Researcher: The target is an Actinomadura CGNR zinc finger domain-containing protein: MAAAVALVNATTSTGGDDSADALRRLLRDNQFFWQEFDPRDAGDFRRWGRTLRPFFEMPGIEAAMALLNSLMLEIPMHPHLAEHEPHGLHMHYAPPSSGLPHRFRATTLMNLAELVVEHGLTRTGVCAADGCDRVYADTSRAGRRRFCSDACANRTNVAAFRARHRS

The starting nanobody, numbered sequentially, is: QVQLQESGGGLVQAGGSLRLSCAGSGRTGSVRTMAWFRQAPGKEREFVSSIFLRGGIAVYRDSVKGRFTIARDNAANAVYLQMNSLKPEDTAVYYCAAIDRNRKNLYWGQGTQVTVSS

This is the structural model for those sequences.
């Protein structure tokens, strides 16, 4: 989940860094196979970020489902069980021998689909802070997040307090 | 606030076509997603199609995919819904919606009637 949000923000949000080096760091920070990252694939990751962005801005669950289902038909999907040390038995969603971009697409797509199944759209959106266009996903127990970061939440809370107490 | 005005509804024979338009006014600069919903008598309002305005990525309910097309109308700062191969089950009031990107609220138009006779 964090990887999908990070890619969308890096590639589609104001001030995002989608350089090859930034994409490699994004994969590392999200525990994907970042050593396999080929800078020539950066365009594939940028395109995927742009493809996922609309999910966070859909008008309701039916629109979001239509998007995710369409993507599941369009990108190569081959769900299968795999066992690798040290991780044990787990699911893969990309066809066997898929390159890193395909594996990332399949995994992030399924992560979004699973979040929708569990919580609908209540855990995702565009940051509520004025002037911010970053997206967020909230996997915490409480599920009350409306901001991309604590900084945006704090900035919004301080501005609202000042507006109420301005004379 | 965003105000939406639908047009283009009417009566059409099955197999026919109609184009609906939705023009936005007011504070439309922050609108990034627009959609069409419909409501048949005695039924709940249901999703028809949506478009993310930047880049034009569009989605459709399964029952209209291949028959309906949503697109941006650059000349009118608006969106349209081209409806082809219409069926009697497409009969409904069609509503345009715009999404406030900083809030998960929708702004609604007043609706336009589409009636498809067999």
């Amino acid at each position: 989940m964090a990887a999908a949000v990070a890619l969308v923000n890096a590639t589609t949000s104001t001030g995002g860094d989608d350089s090859a080096d930034a994409l490699r760091r994004l994969l590392r920070d999200n525990q994907f196979f970042w050593q396999e990252f080929d800078p020539r694939d950066a365009g594939d990751f940028r395109r995927w970020g742009r493809t996922l962005r609309p999910f966070f801005e859909m008008p309701g669950i039916e629109a979001a489902m239509a998007l995710l289902n369409s993507l599941m038909l369009e990108i190569p999907m081959h769900p299968h069980l795999a066992e690798h040390e040290p991780h044990g038995l787990h699911m893969h969603y990309a066809p066997p021998s898929s390159g890193l971009p395909h594996r990332f697409r399949a995994t992030t797509l399924m992560n979004l689909a699973e979040l929708v199944v569990e919580h609908g759209l209540t855990r995702t959106g565009v940051c509520a802070a004025d002037g911010c266009d970053r997206v967020y996903a909230d996997t915490s127990r409480a599920g009350r997040r409306r901001f991309c970061s604590d900084a945006c939440a704090n900035r919004t809370n301080v501005a609202a307090f000042r507006a109420r107490h301005r004379s | 606030q965003v105000q939406l005005q639908e047009s283009g509804g009417g009566l059409v024979q099955a197999g026919g076509s109609l184009r609906l338009s939705c023009a936005g006014s007011g504070r439309t600069g922050s609108v990034r997603t627009m959609a069409w919903f419909r409501q048949a008598p005695g039924k709940e309002r249901e999703f028809v199609s949506s478009i993310f305005l930047r880049g034009g990525i569009a989605v459709y309910r399964d029952s209209v995919k291949g028959r309906f097309t949503i697109a941006r109308d650059n000349a009118a700062n608006a969106v349209y819904l081209q409806m082809n191969s219409l069926k009697p089950e497409d009969t409904a009031v069609y509503y345009c919606a715009a999404i406030d990107r900083n809030r998960k609220n929708l702004y609604w138009g007043q609706g336009t009637q589409v009636t498809v006779s067999s």

All structures and binding effects here are computed, not measured.

Suppose the first trial introduces R32G+F52H. Is the nanobody predicted to bind less well?

Modeller: Yes, much less well. In the parent sequence, CDR1's Arg32 forms a salt bridge with target Glu57, while CDR2's Phe52 lies against target Arg53, Pro54 and Glu57. The variant has no reliable pose, and either mutation could be responsible.

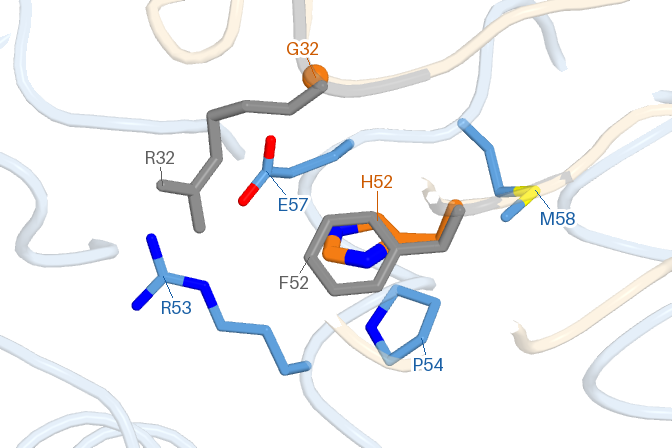
R32G+F52H overlaid on the parent pose near Arg53, Pro54 and Glu57, with old side chains gray, new ones orange and target residues blue. Each close-up shows one of several predicted models, with close polar atoms joined by dashes; the discussion ignores those that don't recur across predictions.

Researcher: Is K104G predicted to improve on the parent sequence?

Modeller: No, it is a large step backward. CDR3's Lys104 hydrogen-bonds to the backbone of target Thr124. Glycine removes that side chain and may loosen the loop; no convincing pose emerges.

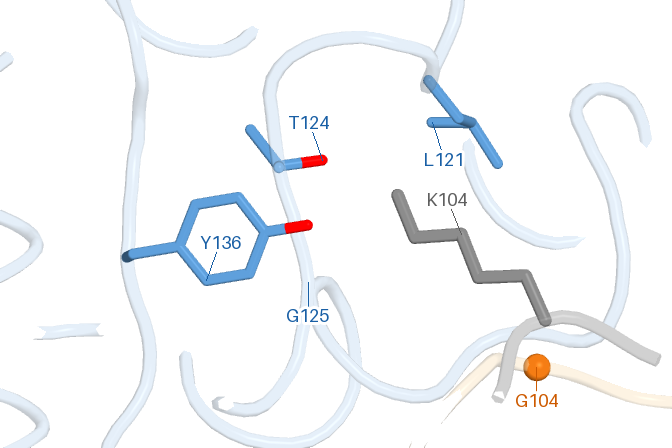
K104G overlaid on the parent pose near target Thr124 and Gly125.

Researcher: Estimate whether I99L improves, impairs or maintains binding.

Modeller: It likely maintains it. This CDR3 side chain trades packing on target Pro59 for Glu57, and binder Arg54 gains a hydrogen bond to target Thr12's backbone. These changes may offset each other. Ile99 stays.

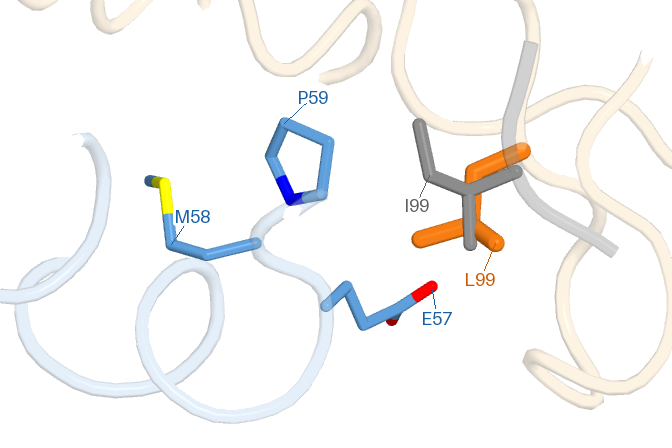
I99L beside target Glu57, Met58 and Pro59.

Researcher: Is A35K worth making?

Modeller: Probably not; predicted binding falls sharply, with no dependable pose. CDR1's Ala35 just grazes target Pro59, and a long, charged lysine may not fit beside that nonpolar ring.

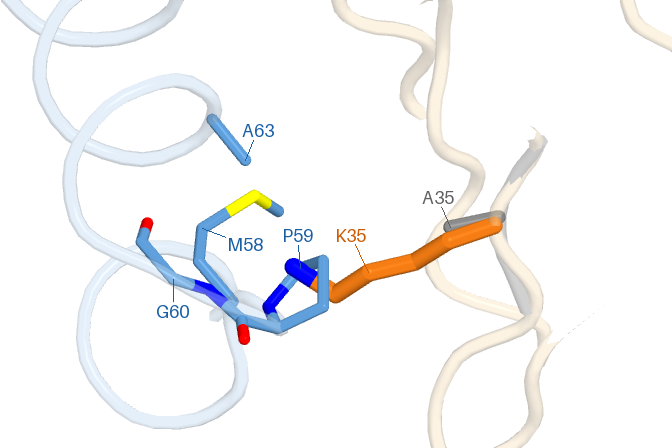
A35K overlaid on the parent pose near target Met58 and Pro59.

Researcher: What happens to binding with N102R+K104R?

Modeller: It probably deteriorates greatly. CDR3's Asn102 only brushes target Val126 and Cys132, and arginine likewise skims the Cys127–Gly131 loop. Arg104 loses lysine's bond to target Thr124. Binder Arg101 gains packing on target Val126, apparently too little compensation.

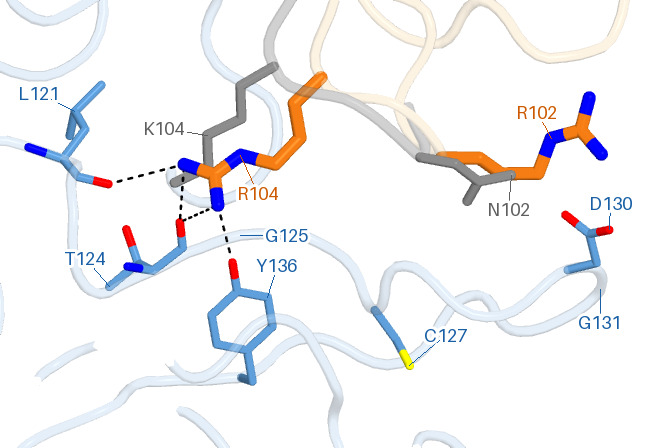
N102R+K104R near target Thr124, Cys127 and Asp130.

Researcher: Suppose L106I is present. Is weaker binding expected?

Modeller: Yes, far weaker. Either CDR3 side chain only grazes target Pro59. Binder Phe52 loses its packing on target Arg53, but the contacts hardly explain so large a drop.

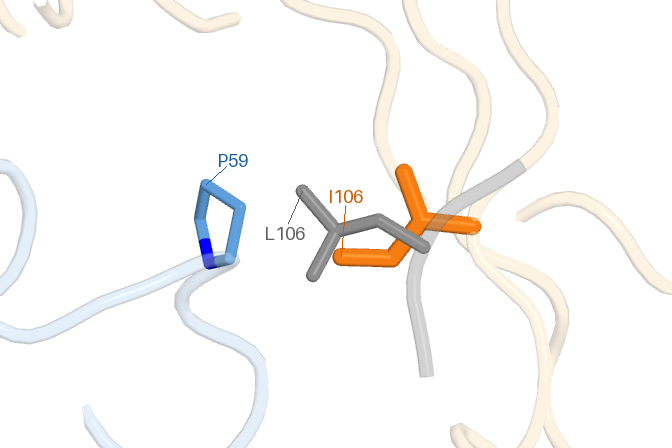
L106I beside target Pro59.

Researcher: Is N102K+K104N predicted to beat the parent sequence?

Modeller: Yes, and it becomes the new parent sequence. Where asparagine made glancing contact, Lys102 packs on target Val126 and Ala128 and hydrogen-bonds to the backbone of Cys127, Ala129 and Cys132. Lysine's amine suits a loop offering carbonyl oxygens. Asn104 makes no lasting contact, but binder Arg101 now bonds to target Thr124 and Met58 backbones and rests on Glu57. Neither mutation's share is isolated.

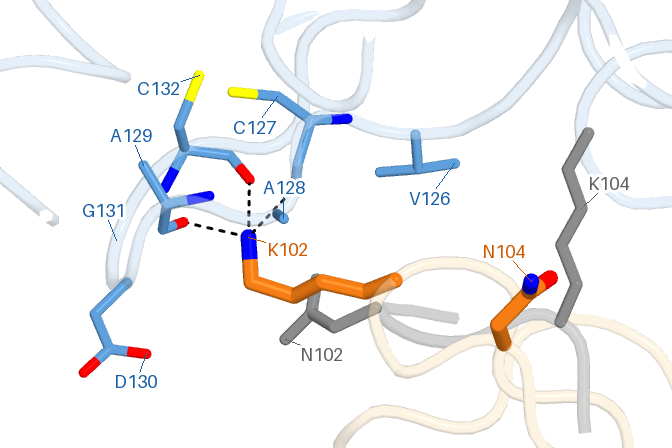
N102K+K104N at the target's Val126–Cys132 stretch.

Researcher: Estimate the effect of R32K+F52L+I57S.

Modeller: It likely impairs binding severely, leaving no trustworthy pose. Binder Arg32 and Phe52 cover target Glu57, and CDR2's Ile57 packs on target Thr51 and Pro54. Smaller replacements may leave this helix poorly covered.

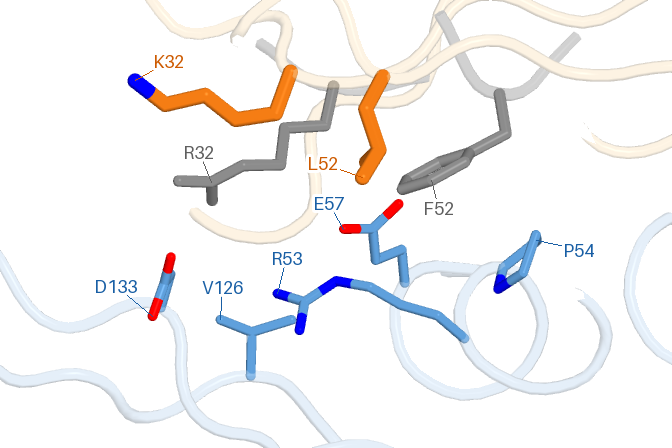
R32K+F52L near target Arg53, Pro54 and Glu57.

Researcher: Would K102P+L106R be worthwhile?

Modeller: Probably not; a steep fall is predicted. Proline cannot donate Lys102's hydrogen bonds and only brushes target Ala128. Binder Arg101 exchanges its target Glu57, Met58 and Thr124 contacts for a bond to Cys132. Arg106 packs on target Pro59 and bonds to its backbone, apparently without making up the loss.

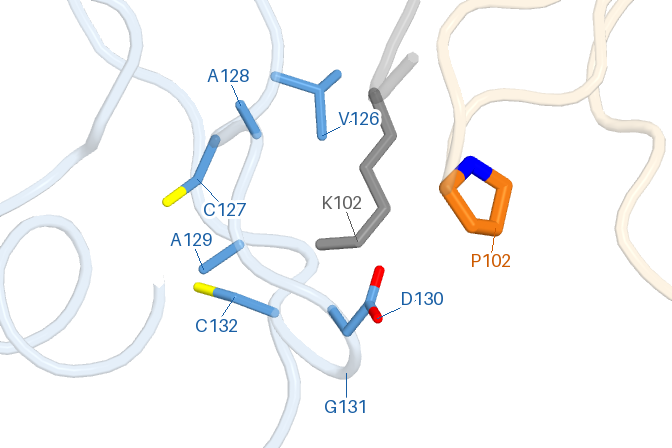
K102P beside the target's Val126–Cys132 stretch.

Researcher: How does binding respond to A35V+V59Y+I99V?

Modeller: It probably deteriorates badly, and the pose becomes uncertain. Binder Ala35 and Ile99 both sit against target Pro59, while CDR2's Val59 meets the helix at target Ala66 and Leu67. Valine at 35 or tyrosine at 59 could crowd these surfaces, though the culprit is unresolved.

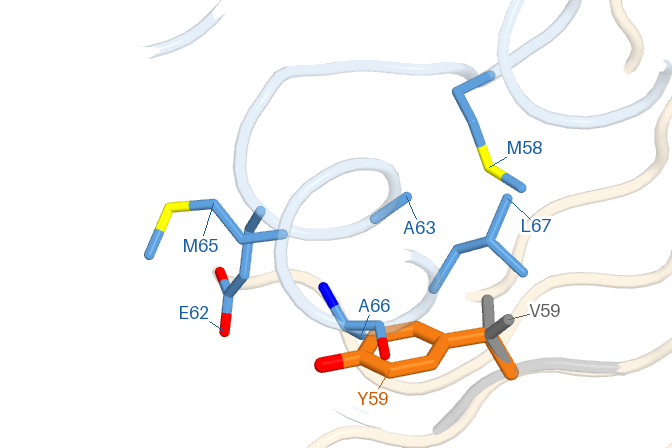
V59Y overlaid on the parent pose near target Met58, Ala66 and Leu67.

Researcher: Suppose we introduce S50T+V59L+L106R. Does predicted binding suffer?

Modeller: Yes, it is poorer. CDR2's Thr50 keeps serine's packing on target Pro59, and Arg106 bonds to that proline's backbone. Leu59 trades target Ala66 for Met58. Binder Phe52 also gains target Met58 but loses Arg53, and binder Ile57 leaves target Pro54, suggesting that added bulk displaces CDR2.

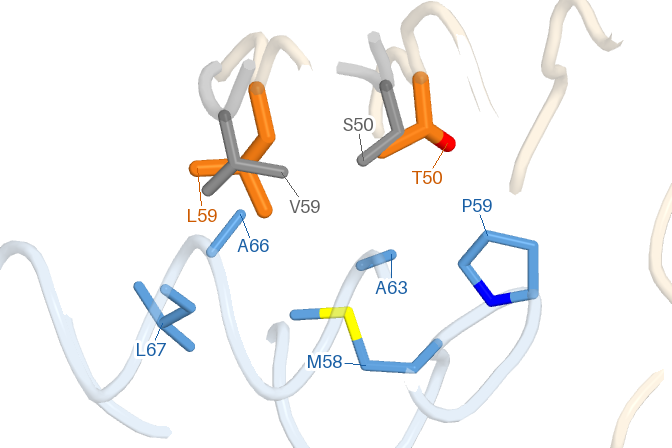
S50T+V59L near target Met58, Pro59 and Leu67.

Researcher: Is I99V alone a predicted improvement?

Modeller: Yes, and it is carried forward. Valine keeps isoleucine's contact with target Pro59, and binder Leu106 now packs there too, although binder Arg101 loses its bond to target Met58. Trimming one carbon may let CDR3 settle more closely around the proline.

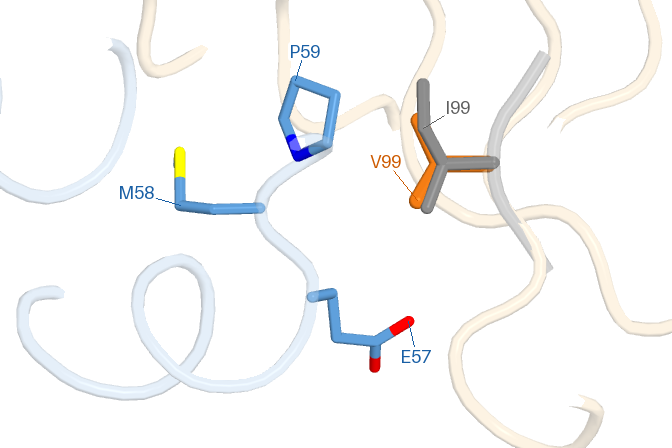
I99V beside target Glu57, Met58 and Pro59.

Researcher: Estimate which way R101F moves binding.

Modeller: It likely stays level. Arg101 rests on target Glu57 and bonds to the Leu121 and Thr124 backbones; phenylalanine packs on target Val126 instead, while framework Phe47 leaves target Pro59. Nonpolar contact may substitute for the hydrogen bonds. The parent sequence keeps arginine.

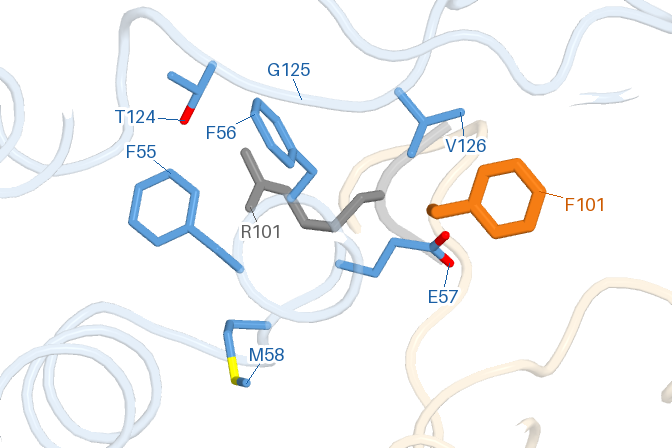
R101F near target Glu57, Thr124 and Val126.

Researcher: Is there value in T33S+F52I+L106K?

Modeller: Probably not; much weaker binding is predicted, with no settled pose. CDR1's Thr33 bonds to target Glu57's backbone, which serine could in principle also do. Losing Phe52's ring over the target helix, or replacing Leu106 with a charge beside target Pro59, may matter more.

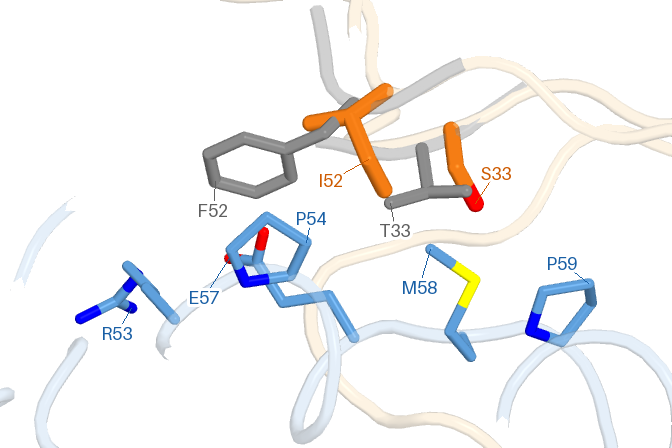
T33S+F52I near target Pro54, Glu57 and Pro59.

Researcher: What happens with F52H+G55F+L106I?

Modeller: Binding probably improves, making this the parent sequence. His52 keeps phenylalanine's packing on target Pro54 and hydrogen-bonds to Glu57. CDR2's Gly55 has no lasting contact, whereas Phe55 lies against target Thr12, Arg50 and Arg53, whose long side chains can support a ring. Ile106 still meets target Pro59, though binder Ala35 and Ser50 no longer do. Binder Arg54 and Arg101 gain bonds to target Thr12 and Met58 backbones, respectively. F52H and L106I both appear in earlier setbacks, so context seems to matter.

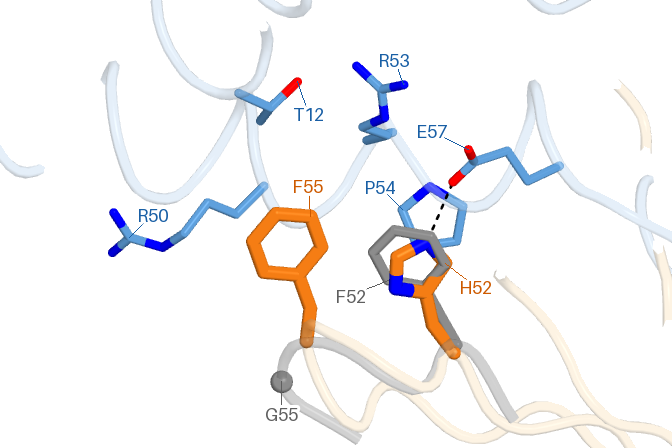
F52H+G55F near target Thr12, Arg50, Arg53 and Glu57.

Researcher: Suppose T33N+K102V is added. Is a poorer binder predicted?

Modeller: Yes, a poorer one. Asn33 loses threonine's bond to target Glu57, and Val102, lacking lysine's reach and amine, only grazes target Val126 and Cys127. Binder Arg101 leaves target Glu57, Met58 and Thr124 to bond with Cys127 and Cys132, perhaps partly replacing the lysine.

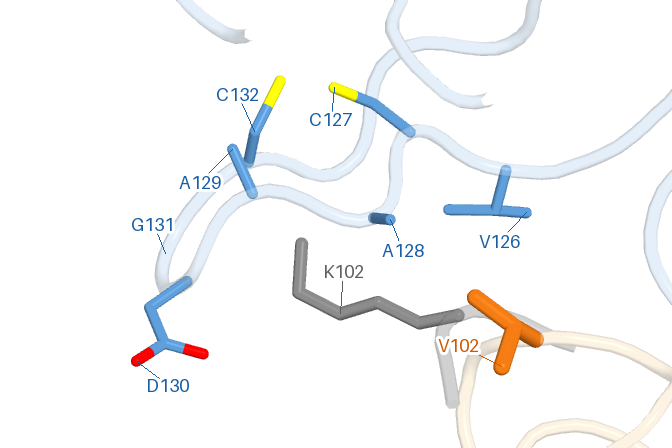
K102V beside the target's Val126–Cys132 stretch.

Researcher: Is T33H+V59F expected to surpass the parent sequence?

Modeller: No, it falls far behind. His33 bonds to target Pro54's backbone instead of Glu57's, and Phe59 trades target Ala66 for Pro54. Binder Ile57 loses target Thr51 and Pro54, and Ile106 loses target Pro59. The rings may push their neighbors away.

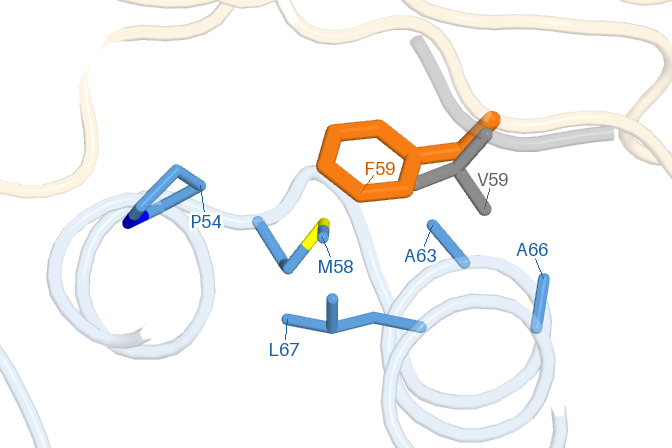
V59F near target Pro54, Met58 and Leu67.

Researcher: Estimate how F55D+R101K affects binding.

Modeller: It likely impairs it greatly. Despite its complementary charge, Asp55 only brushes target Arg50, giving up the ring's broad contact. Lys101 packs on target Glu57 and Val126 without arginine's hydrogen bonds, and binder Lys102 leaves target Ala128. Since position 101 tolerates phenylalanine earlier, losing Phe55 may matter more.

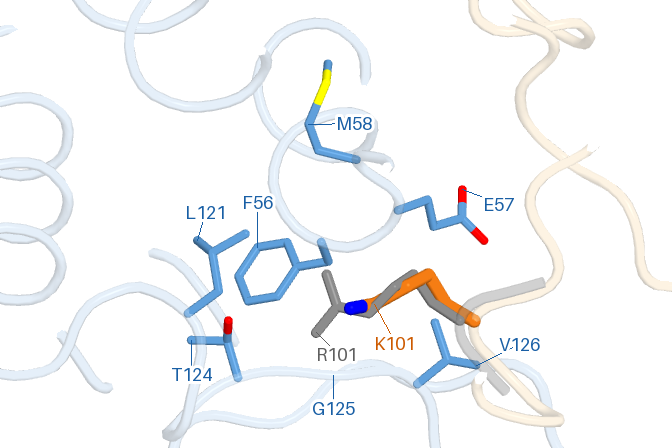
R101K near target Glu57, Met58, Thr124 and Val126.

Researcher: Which design is best overall?

Modeller: The one carrying F52H+G55F+I99V+N102K+K104N+L106I, predicted to bind far better than the start, with a confidently modelled interface: QVQLQESGGGLVQAGGSLRLSCAGSGRTGSVRTMAWFRQAPGKEREFVSSIHLRFGIAVYRDSVKGRFTIARDNAANAVYLQMNSLKPEDTAVYYCAAVDRKRNNIYWGQGTQVTVSS

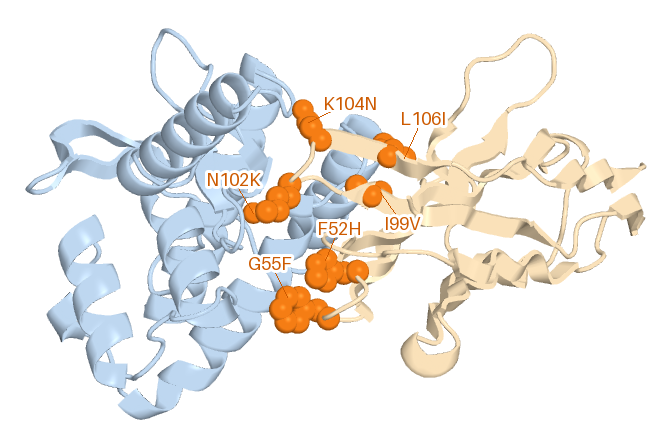
The final complex, with the target pale blue, the binder pale orange and mutated side chains as orange spheres.

Researcher: What does this target want from a binder?

Modeller: The predictions favor compact nonpolar packing around target Pro59, from binder Val99, Ile106 and framework Phe37, with modestly sized Val59 against target Met58, Ala66 and Leu67. Along the target's Arg50–Glu57 helix, they favor an aromatic ring at binder 55, Ile57 for packing, and Arg32, Thr33 and His52 around target Glu57. Framework Phe47 and Arg61 engage target Glu62.

The target's Cys127–Cys132 loop appears to want a long hydrogen-bond donor, Lys102, while binder 101 accepts arginine or phenylalanine. The predictions disfavor lysine at 35 and glycine at 104. With less certainty, because the mutations come in combinations, they also argue against bulkier residues at 33 or 59, positive charge at 106, aliphatic residues at 52, and replacing Phe55 or Lys102.